# Reading a helical, acid-rich binding surface on a hemerythrin-like domain

The patch covered here is mostly helical. It mixes acidic side chains with tyrosines and has a greasier stretch of proline, cysteine, alanine, isoleucine and leucine. The target is the hemerythrin-like domain-containing protein from BD1-7 clade bacterium, and the binder is a 64-residue minibinder that lays two helices, helix 1 and helix 2, across the patch. Every structure and every binding outcome below comes from computation, not measurement, and only experiments could confirm them.

Target sequence: MTDMYTQLVEDHVVLTDLLNSLEVVFSHYDENTDFNPDLGLILDTLEYITNYPEAYHHPLEERAFKYLLKRHMGDANIIREIQTQHIALEEETLELTRLFNAVANDCVVPIEELKTRLRHYVDAQRQHISTENINIFPVLAKLEESDWWDIASGLAIENLPCLPDDPCRSAYLDTVQYIREQSEKAYPELAS

Starting binder, the first baseline: SEEEKIAEAEELIEKLGEALQYLVDQAEYYEEIGQGDPPVMEFLAQQYGAIARMYSRRVRRALQ

Computed backbone of the complex, before any changes:
Amino acid sequence: MTDMYTQLVEDHVVLTDLLNSLEVVFSHYDENTDFNPDLGLILDTLEYITNYPEAYHHPLEERAFKYLLKRHMGDANIIREIQTQHIALEEETLELTRLFNAVANDCVVPIEELKTRLRHYVDAQRQHISTENINIFPVLAKLEESDWWDIASGLAIENLPCLPDDPCRSAYLDTVQYIREQSEKAYPELAS
Amino acid sequence: SEEEKIAEAEELIEKLGEALQYLVDQAEYYEEIGQGDPPVMEFLAQQYGAIARMYSRRVRRALQ
Repeated sequence: MTDMYTQLVEDHVVLTDLLNSLEVVFSHYDENTDFNPDLGLILDTLEYITNYPEAYHHPLEERAFKYLLKRHMGDANIIREIQTQHIALEEETLELTRLFNAVANDCVVPIEELKTRLRHYVDAQRQHISTENINIFPVLAKLEESDWWDIASGLAIENLPCLPDDPCRSAYLDTVQYIREQSEKAYPELAS
Repeated sequence: SEEEKIAEAEELIEKLGEALQYLVDQAEYYEEIGQGDPPVMEFLAQQYGAIARMYSRRVRRALQ
């Protein structure tokens, strides 16, 4: 990997785009009486978030945050708040995965409850990303290659960044592109 | 058209096969080098399941 910081920034761009697509999907659920929510797209989104941001992005950030705290870099209160947010978001992802799997297996949940839970989750993810981008990533941008070697040395082997052409990583990015395409097909105004 | 649906499904199945084979190869590699501890193998299995579920849903949708 040529630059772990660049990967973290790119991960936020991808996740932001995905959250925008998800919002389109569930917002139009109300307005389409002949169509249930596209449970497959929602489940695929949650699968992605569980298995890439939470599996690779958050662990790398947590190691970087520990490094910043140890060196008294950045705003310690904000960094600790973000660490708390990682825990809360991961718990919410798991709860939503269980909820939407239950719906997929014929559990009946009011549509407005599903939308409320998804809207809250999307808003929480966006605020989390924004706080990191504004308050923490500028500090990370100042780190040198040797700092990133120290940060990476603390990662568990399974959390190390995937190679760029890794078929597994390609499969996740392909899924993100698919979700974007499906949301754009349903609502062409979303196309940017 | 049915031809387009089948072609899309075939492409998805090929991508799925490549990703799953990579994960199997990774599991065999870590076992061979003595780094196949349970957390690593459980992580690879989770990745396998996630990719299989995502692509299986897409294949079914393509053929509808």

Each candidate below changes one or two binder residues in the current baseline. Try guessing each outcome before reading on.

## Around target Asp44, Tyr56 and Asp166

The first candidate carries two edits on helix 2, arginine 58 to histidine and arginine 61 to leucine. It is expected to be a weaker binder, so the baseline stays. Arg58 forms a salt bridge with the target's Asp174 and lies against its Tyr178, while Arg61 pairs with the target's Asp38 and hydrogen-bonds to Gln182. In the new model the whole binder shifts: His58 sits by the target's Gly40 and Asp44, and Leu61 makes only faint contacts. The likely cost is the loss of positive charge facing acidic residues, though the pair can't be split.

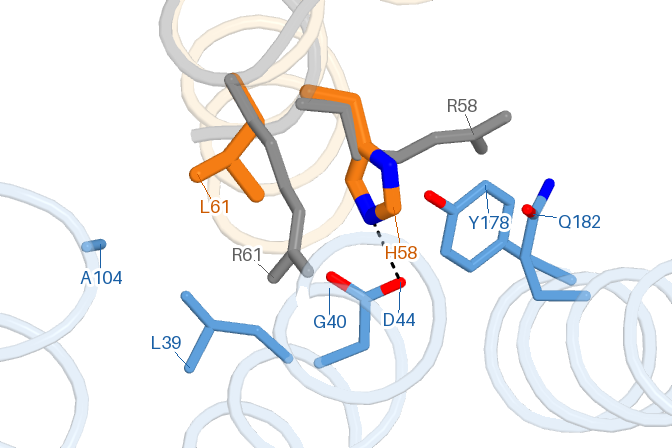
Arginine 58 to histidine and arginine 61 to leucine, old side chains gray and new ones orange, with the target's Leu39, Gly40, Asp44, Ala104, Tyr178 and Gln182 in blue; the old binder is laid onto the new pose. In every panel, a dashed line is a polar contact in that particular model; the text goes by what most predictions agree on, which may be fewer bonds.

Next comes phenylalanine 43 to tyrosine, also on helix 2. This one is expected to bind about as strongly as the baseline, which is kept. Phe43 nestles against the target's Ala55, Tyr56 and Glu158. Tyr43 keeps the last two and adds a hydrogen bond to Tyr56, but gives up Ala55. Both side chains are aromatic and similar in size, which probably explains the small effect.

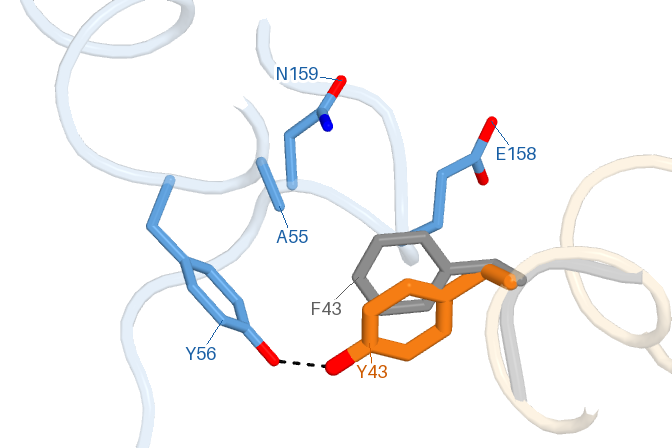
Phenylalanine 43 to tyrosine, beside the target's Ala55, Tyr56, Glu158 and Asn159.

On helix 1, consider tyrosine 22 to histidine. The prediction is a weaker binder, and the edit is dropped. Tyr22 hydrogen-bonds to the target's Asp166 and rests against Asp166, Pro167 and Cys168. His22 retains only Pro167. Histidine's ring is smaller and more polar, so it plausibly covers less of this spot.

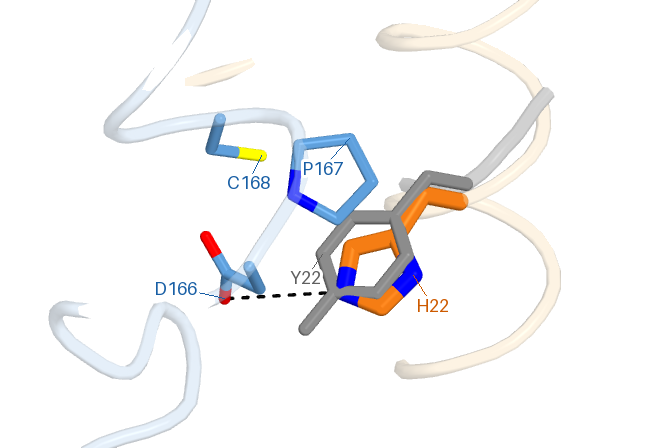
Tyrosine 22 to histidine, beside the target's Asp166, Pro167 and Cys168.

Arginine 61 to lysine, tested alone, is expected to make no real difference, and the baseline stands. Lys61 reproduces both of Arg61's contacts, the salt bridge with the target's Asp38 and the hydrogen bond to Gln182. Both side chains are long and positively charged, which fits the even result.

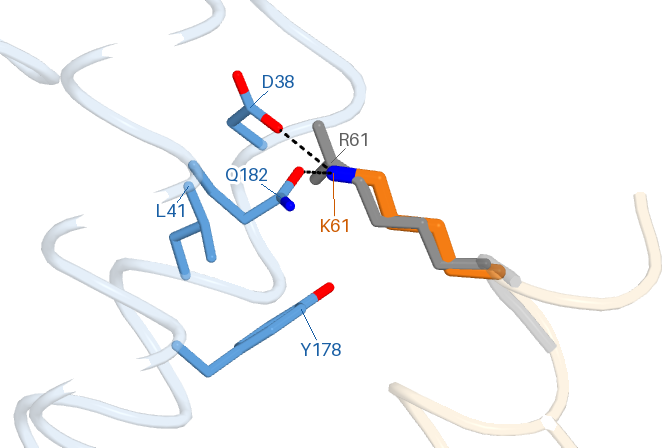
Arginine 61 to lysine, beside the target's Asp38, Leu41, Tyr178 and Gln182.

## Around target Asn51, Glu47 and Tyr178

Now take glutamine 47 to histidine, in the middle of helix 2. The candidate is expected to be a much weaker binder and is set aside. Gln47 hydrogen-bonds to the target's Asn51, through both its backbone and its side chain, and to Tyr172, which it also lies against. The prediction gives no reliable placement for His47, so its new contacts can't be described. Histidine, with a ring in place of a flexible amide, may not be able to satisfy the same partners.

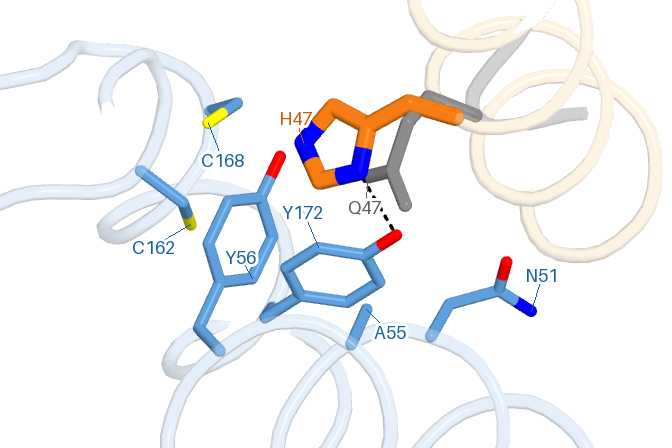
Glutamine 47 to histidine, beside the target's Asn51, Ala55, Tyr56, Cys162, Cys168 and Tyr172.

Another pair on helix 2 combines phenylalanine 43 to tyrosine with arginine 53 to leucine. Together they are expected to give a much weaker binder, and neither is kept. Arg53 forms a salt bridge with the target's Glu47, which leucine, having no charge, cannot do. The tyrosine edit alone was roughly neutral, so suspicion falls on Leu53 or on the combination. With no trustworthy pose for this candidate, that remains an inference.

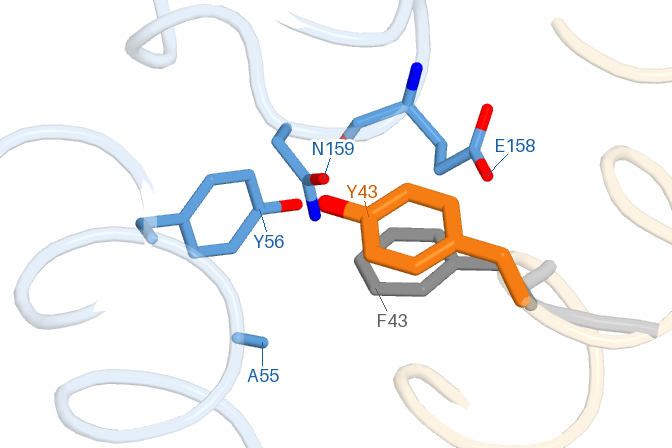
Phenylalanine 43 to tyrosine from this pair, laid onto the earlier design's pose, beside the target's Ala55, Tyr56, Glu158 and Asn159.

The following candidate joins tyrosine 30 to valine, on helix 1, with arginine 58 to lysine, on helix 2. Its expected binding is much weaker, so the baseline is unchanged. Tyr30 leans on the target's Ile157, and Arg58 serves Asp174 and Tyr178 as before. Valine is far smaller than tyrosine, while lysine at least keeps the charge, so lost bulk at position 30 may matter. Neither edit is tested alone, and the model is too uncertain to show what replaces the old contacts.

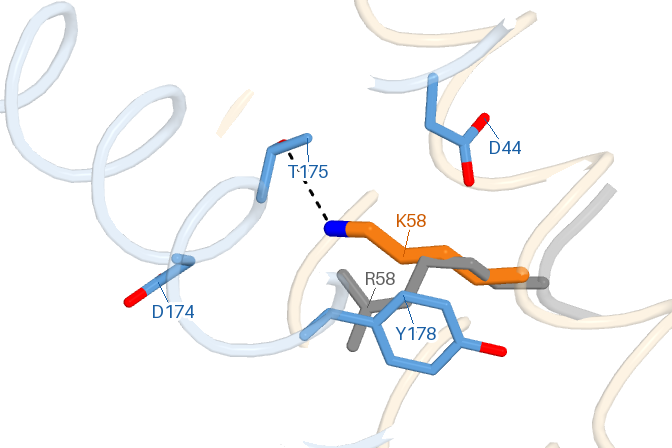
Arginine 58 to lysine, beside the target's Asp44, Asp174, Thr175 and Tyr178.

## Around target Ala171, Asp174 and Pro167

Here the edits are glutamate 11 to arginine, on helix 1, and tyrosine 55 to phenylalanine, on helix 2. This candidate is expected to be a stronger binder and becomes the new baseline. Glu11 has no lasting contact with the target, whereas Arg11 forms a salt bridge with the target's Asp174. Phe55 still lies against Ala171 but drops Tyr55's hydrogen bond to Asp174. Nearby, Lys15 exchanges its own salt bridge with Asp174 for simple contact there and a hydrogen bond to Ser170. Swapping a negative charge for a positive one near an aspartate is a plausible source of the gain, but the two edits arrive together and can't be credited separately.

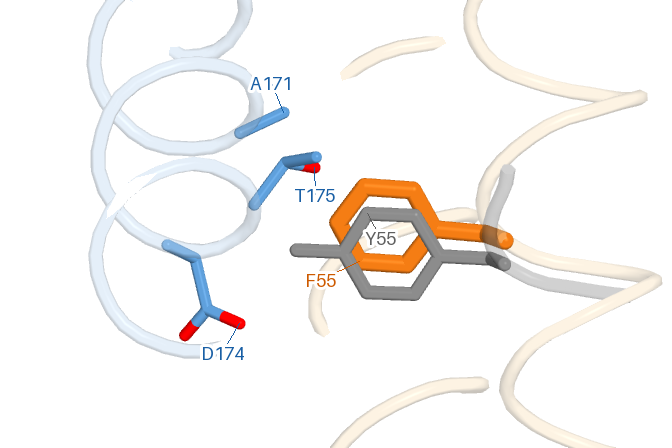
Tyrosine 55 to phenylalanine, beside the target's Ala171, Asp174 and Thr175.

With Arg11 and Phe55 in place, the next pair is tyrosine 22 to asparagine, on helix 1, and proline 39 to tyrosine, on helix 2. It is expected to bind much more weakly and goes no further. Asparagine lacks the aromatic ring that Tyr22 lays over the target's Pro167 and Cys168. Histidine at 22 also came out weaker, in line with a need for tyrosine. Pro39 only grazes the target's Glu158, and its replacement is never isolated. No dependable pose shows the new contacts.

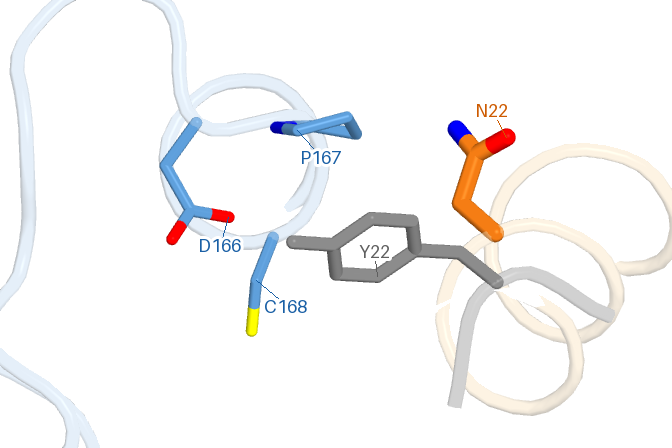
Tyrosine 22 to asparagine, beside the target's Asp166, Pro167 and Cys168.

Phenylalanine 55 to leucine is a single edit on helix 2. The result is expected to be a much weaker binder, so Phe55 remains. Leu55 loses the contact with the target's Ala171 and finds no lasting replacement. Arg58 also stops lying against Asp174, although Met54 picks up Thr175. Leucine is smaller and has no ring, which may leave it short of the surface that both tyrosine and phenylalanine reach.

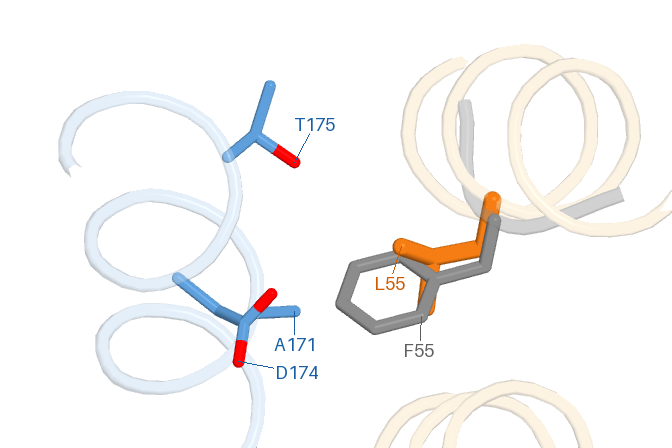
Phenylalanine 55 to leucine, beside the target's Ala171, Asp174 and Thr175.

## From target Cys168 to Tyr178

One turn back along helix 2, the edit is isoleucine 51 to threonine. It is expected to produce a much weaker binder and is not carried forward. Ile51 is tucked against the target's Cys168 and Tyr172, while Thr51 loses Cys168 and keeps only a trace of Tyr172. Ala19 also comes away from Pro167. Threonine is more polar than isoleucine, which suits this greasy contact poorly.

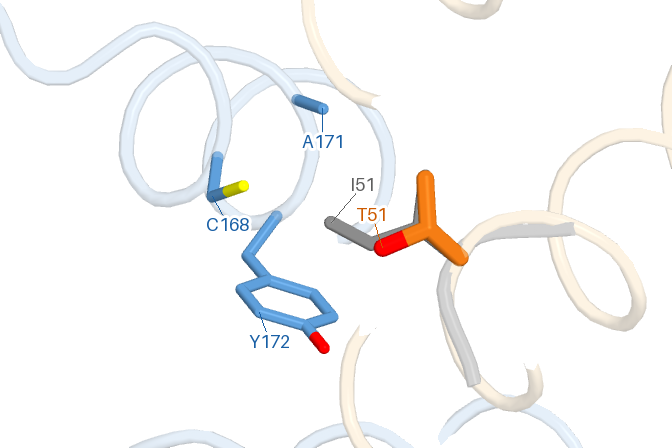
Isoleucine 51 to threonine, beside the target's Cys168, Ala171 and Tyr172.

Leucine 12 to isoleucine, on helix 1, is paired with arginine 58 to glutamate, on helix 2. Much weaker binding is expected, and the baseline holds. Leu12 makes only slight contact with the target's Asp174, but Arg58 forms a salt bridge with it. Glutamate would set negative charge against negative charge, so repulsion is the likeliest problem. The pose is unreliable, however, and the edits are not separated.

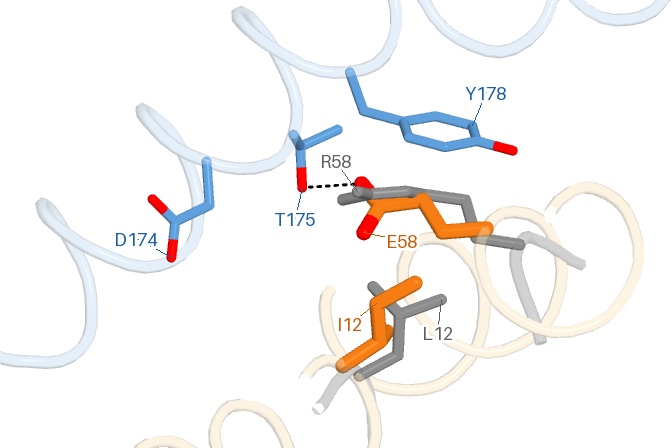
Arginine 58 to glutamate and leucine 12 to isoleucine, beside the target's Asp174, Thr175 and Tyr178.

Glutamate 18 to phenylalanine, on helix 1, is a change from a charged side chain to a large greasy one. It is expected to be a weaker binder, so Glu18 stays. Both side chains make the same light contact with the target's Pro167, and the contacts don't explain the drop.

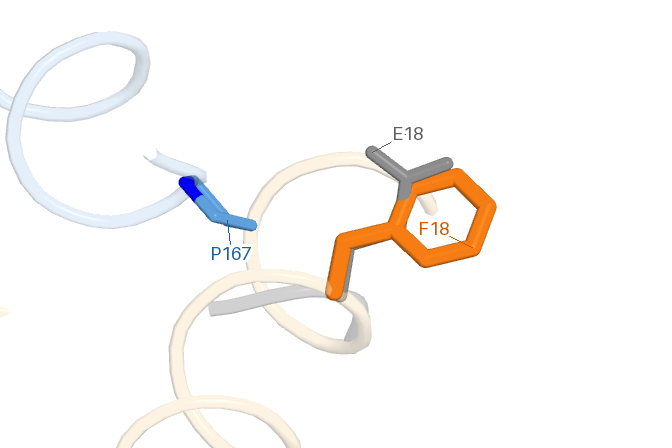
Glutamate 18 to phenylalanine, beside the target's Pro167.

Two positive residues change in the next candidate: lysine 15 to arginine, on helix 1, and arginine 61 to threonine, on helix 2. The pair is expected to bind much more weakly and is rejected. Arg15 gains a salt bridge with the target's Asp174 but loses Lys15's hydrogen bond to Ser170 and its contact with Ala171. Thr61 only skims Tyr178, to which Arg61 hydrogen-bonds. Threonine is short and uncharged, a plausible handicap, but the share of each edit is unknown.

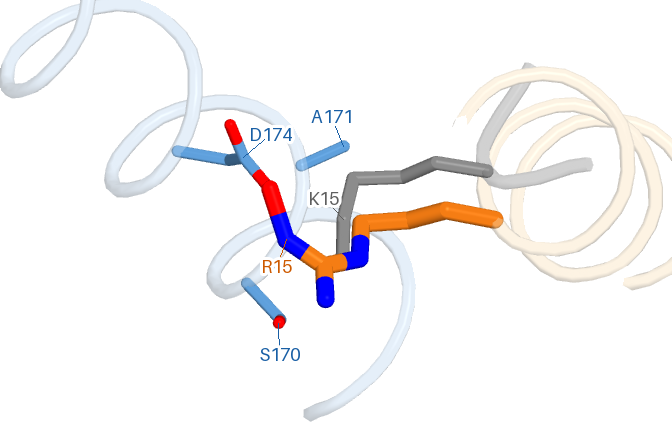
Lysine 15 to arginine, beside the target's Ser170, Ala171 and Asp174.

## Around target Cys168 and Tyr56

Position 51 returns with isoleucine 51 to leucine. This candidate is expected to be a stronger binder, and it replaces the baseline. Leu51 lies against the same target residues as Ile51, Cys168 and Tyr172. Met54 gains contact with Thr175, but the same gain appears in several weaker candidates, so it can't be the whole story. Leucine stays greasy while changing shape, which may simply fit better; the contact pattern alone doesn't settle it.

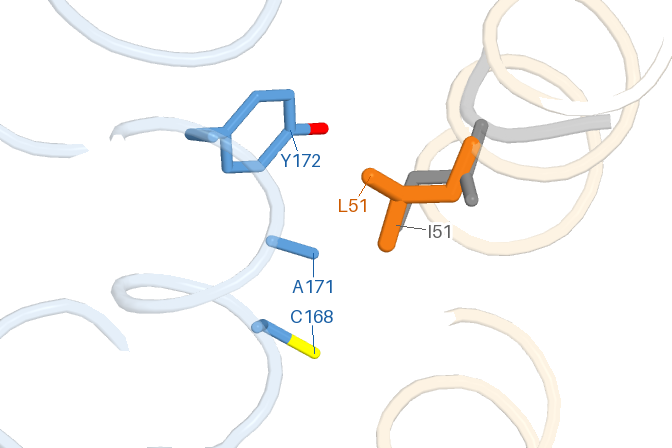
Isoleucine 51 to leucine, beside the target's Cys168, Ala171 and Tyr172.

On helix 1, leucine 23 to aspartate puts a charge where a greasy side chain meets the target's Cys168. A much weaker binder is expected, and Leu23 is retained. The new side chain has no reliable modelled position. The likely trouble is a negative charge in a largely nonpolar contact.

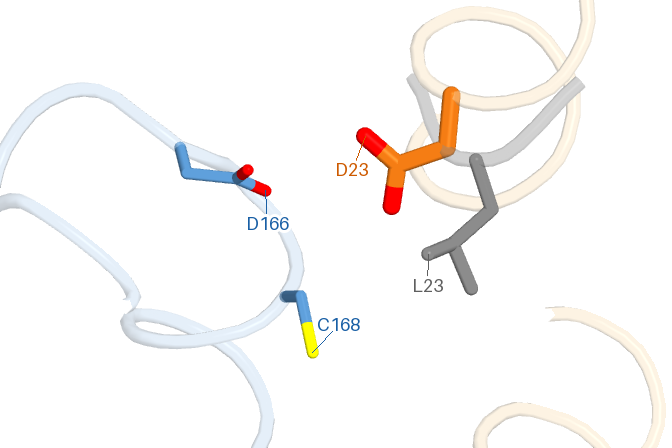
Leucine 23 to aspartate, beside the target's Asp166 and Cys168.

The same position also takes leucine 23 to tyrosine. Again, the candidate is expected to be a much weaker binder, and the baseline stays. On paper Tyr23 looks good: it still touches the target's Cys168 and adds a hydrogen bond to Tyr56. The only listed loss is Met54's contact with Thr175, which seems too little to explain so large a drop. Tyrosine's extra bulk may strain the fit, but the contacts don't show it.

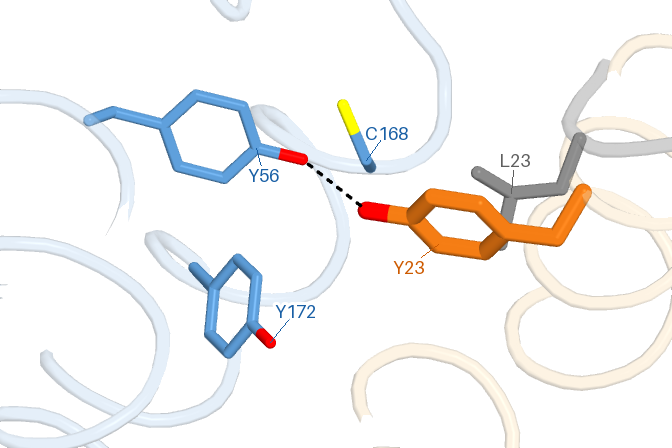
Leucine 23 to tyrosine, beside the target's Tyr56, Cys168 and Tyr172.

## The assembled interface

The best design is therefore the start plus three edits: glutamate 11 to arginine, tyrosine 55 to phenylalanine and isoleucine 51 to leucine. It is expected to be a much stronger binder than the starting design, and its modelled interface is a confident one.

Final binder sequence: SEEEKIAEAERLIEKLGEALQYLVDQAEYYEEIGQGDPPVMEFLAQQYGALARMFSRRVRRALQ

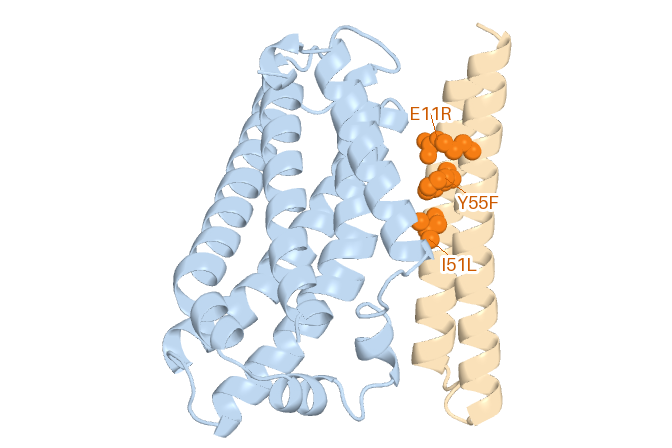
The whole final complex, target pale blue and binder pale orange, with the side chains that differ from the start shown as orange spheres.

## What this target wants from a binder

The predictions favor a greasy core ringed by positive charge. At the core, position 51 wants a nonpolar side chain, with leucine ahead of isoleucine and threonine far behind. Position 23 favors leucine over both aspartate and tyrosine. Position 55 needs an aromatic ring against the target's Ala171: leucine fails there, while phenylalanine's advantage over tyrosine is tied to Arg11. Position 43 accepts phenylalanine or tyrosine, and position 22 favors tyrosine over histidine.

Around that core, the target's Asp44, Glu47 and Asp174 call for positive partners. In the final model, Arg57 and Arg61 reach Asp44, Arg53 and Arg57 reach Glu47, and Arg11 and Arg58 reach Asp174. Lysine matches arginine at 61 in the starting design. The evidence for keeping arginine at 53 and 58 is suggestive only, because every change there came with another edit. Gln47 deserves protection for its hydrogen bonds to the target's Asn51 and Tyr172.

What to avoid is negative or polar side chains in the greasy core, and the loss of positive charge beside the acids. An added hydrogen bond is no guarantee either, as Tyr23 shows: the predictions favor preserving the fit of the core over collecting extra contacts.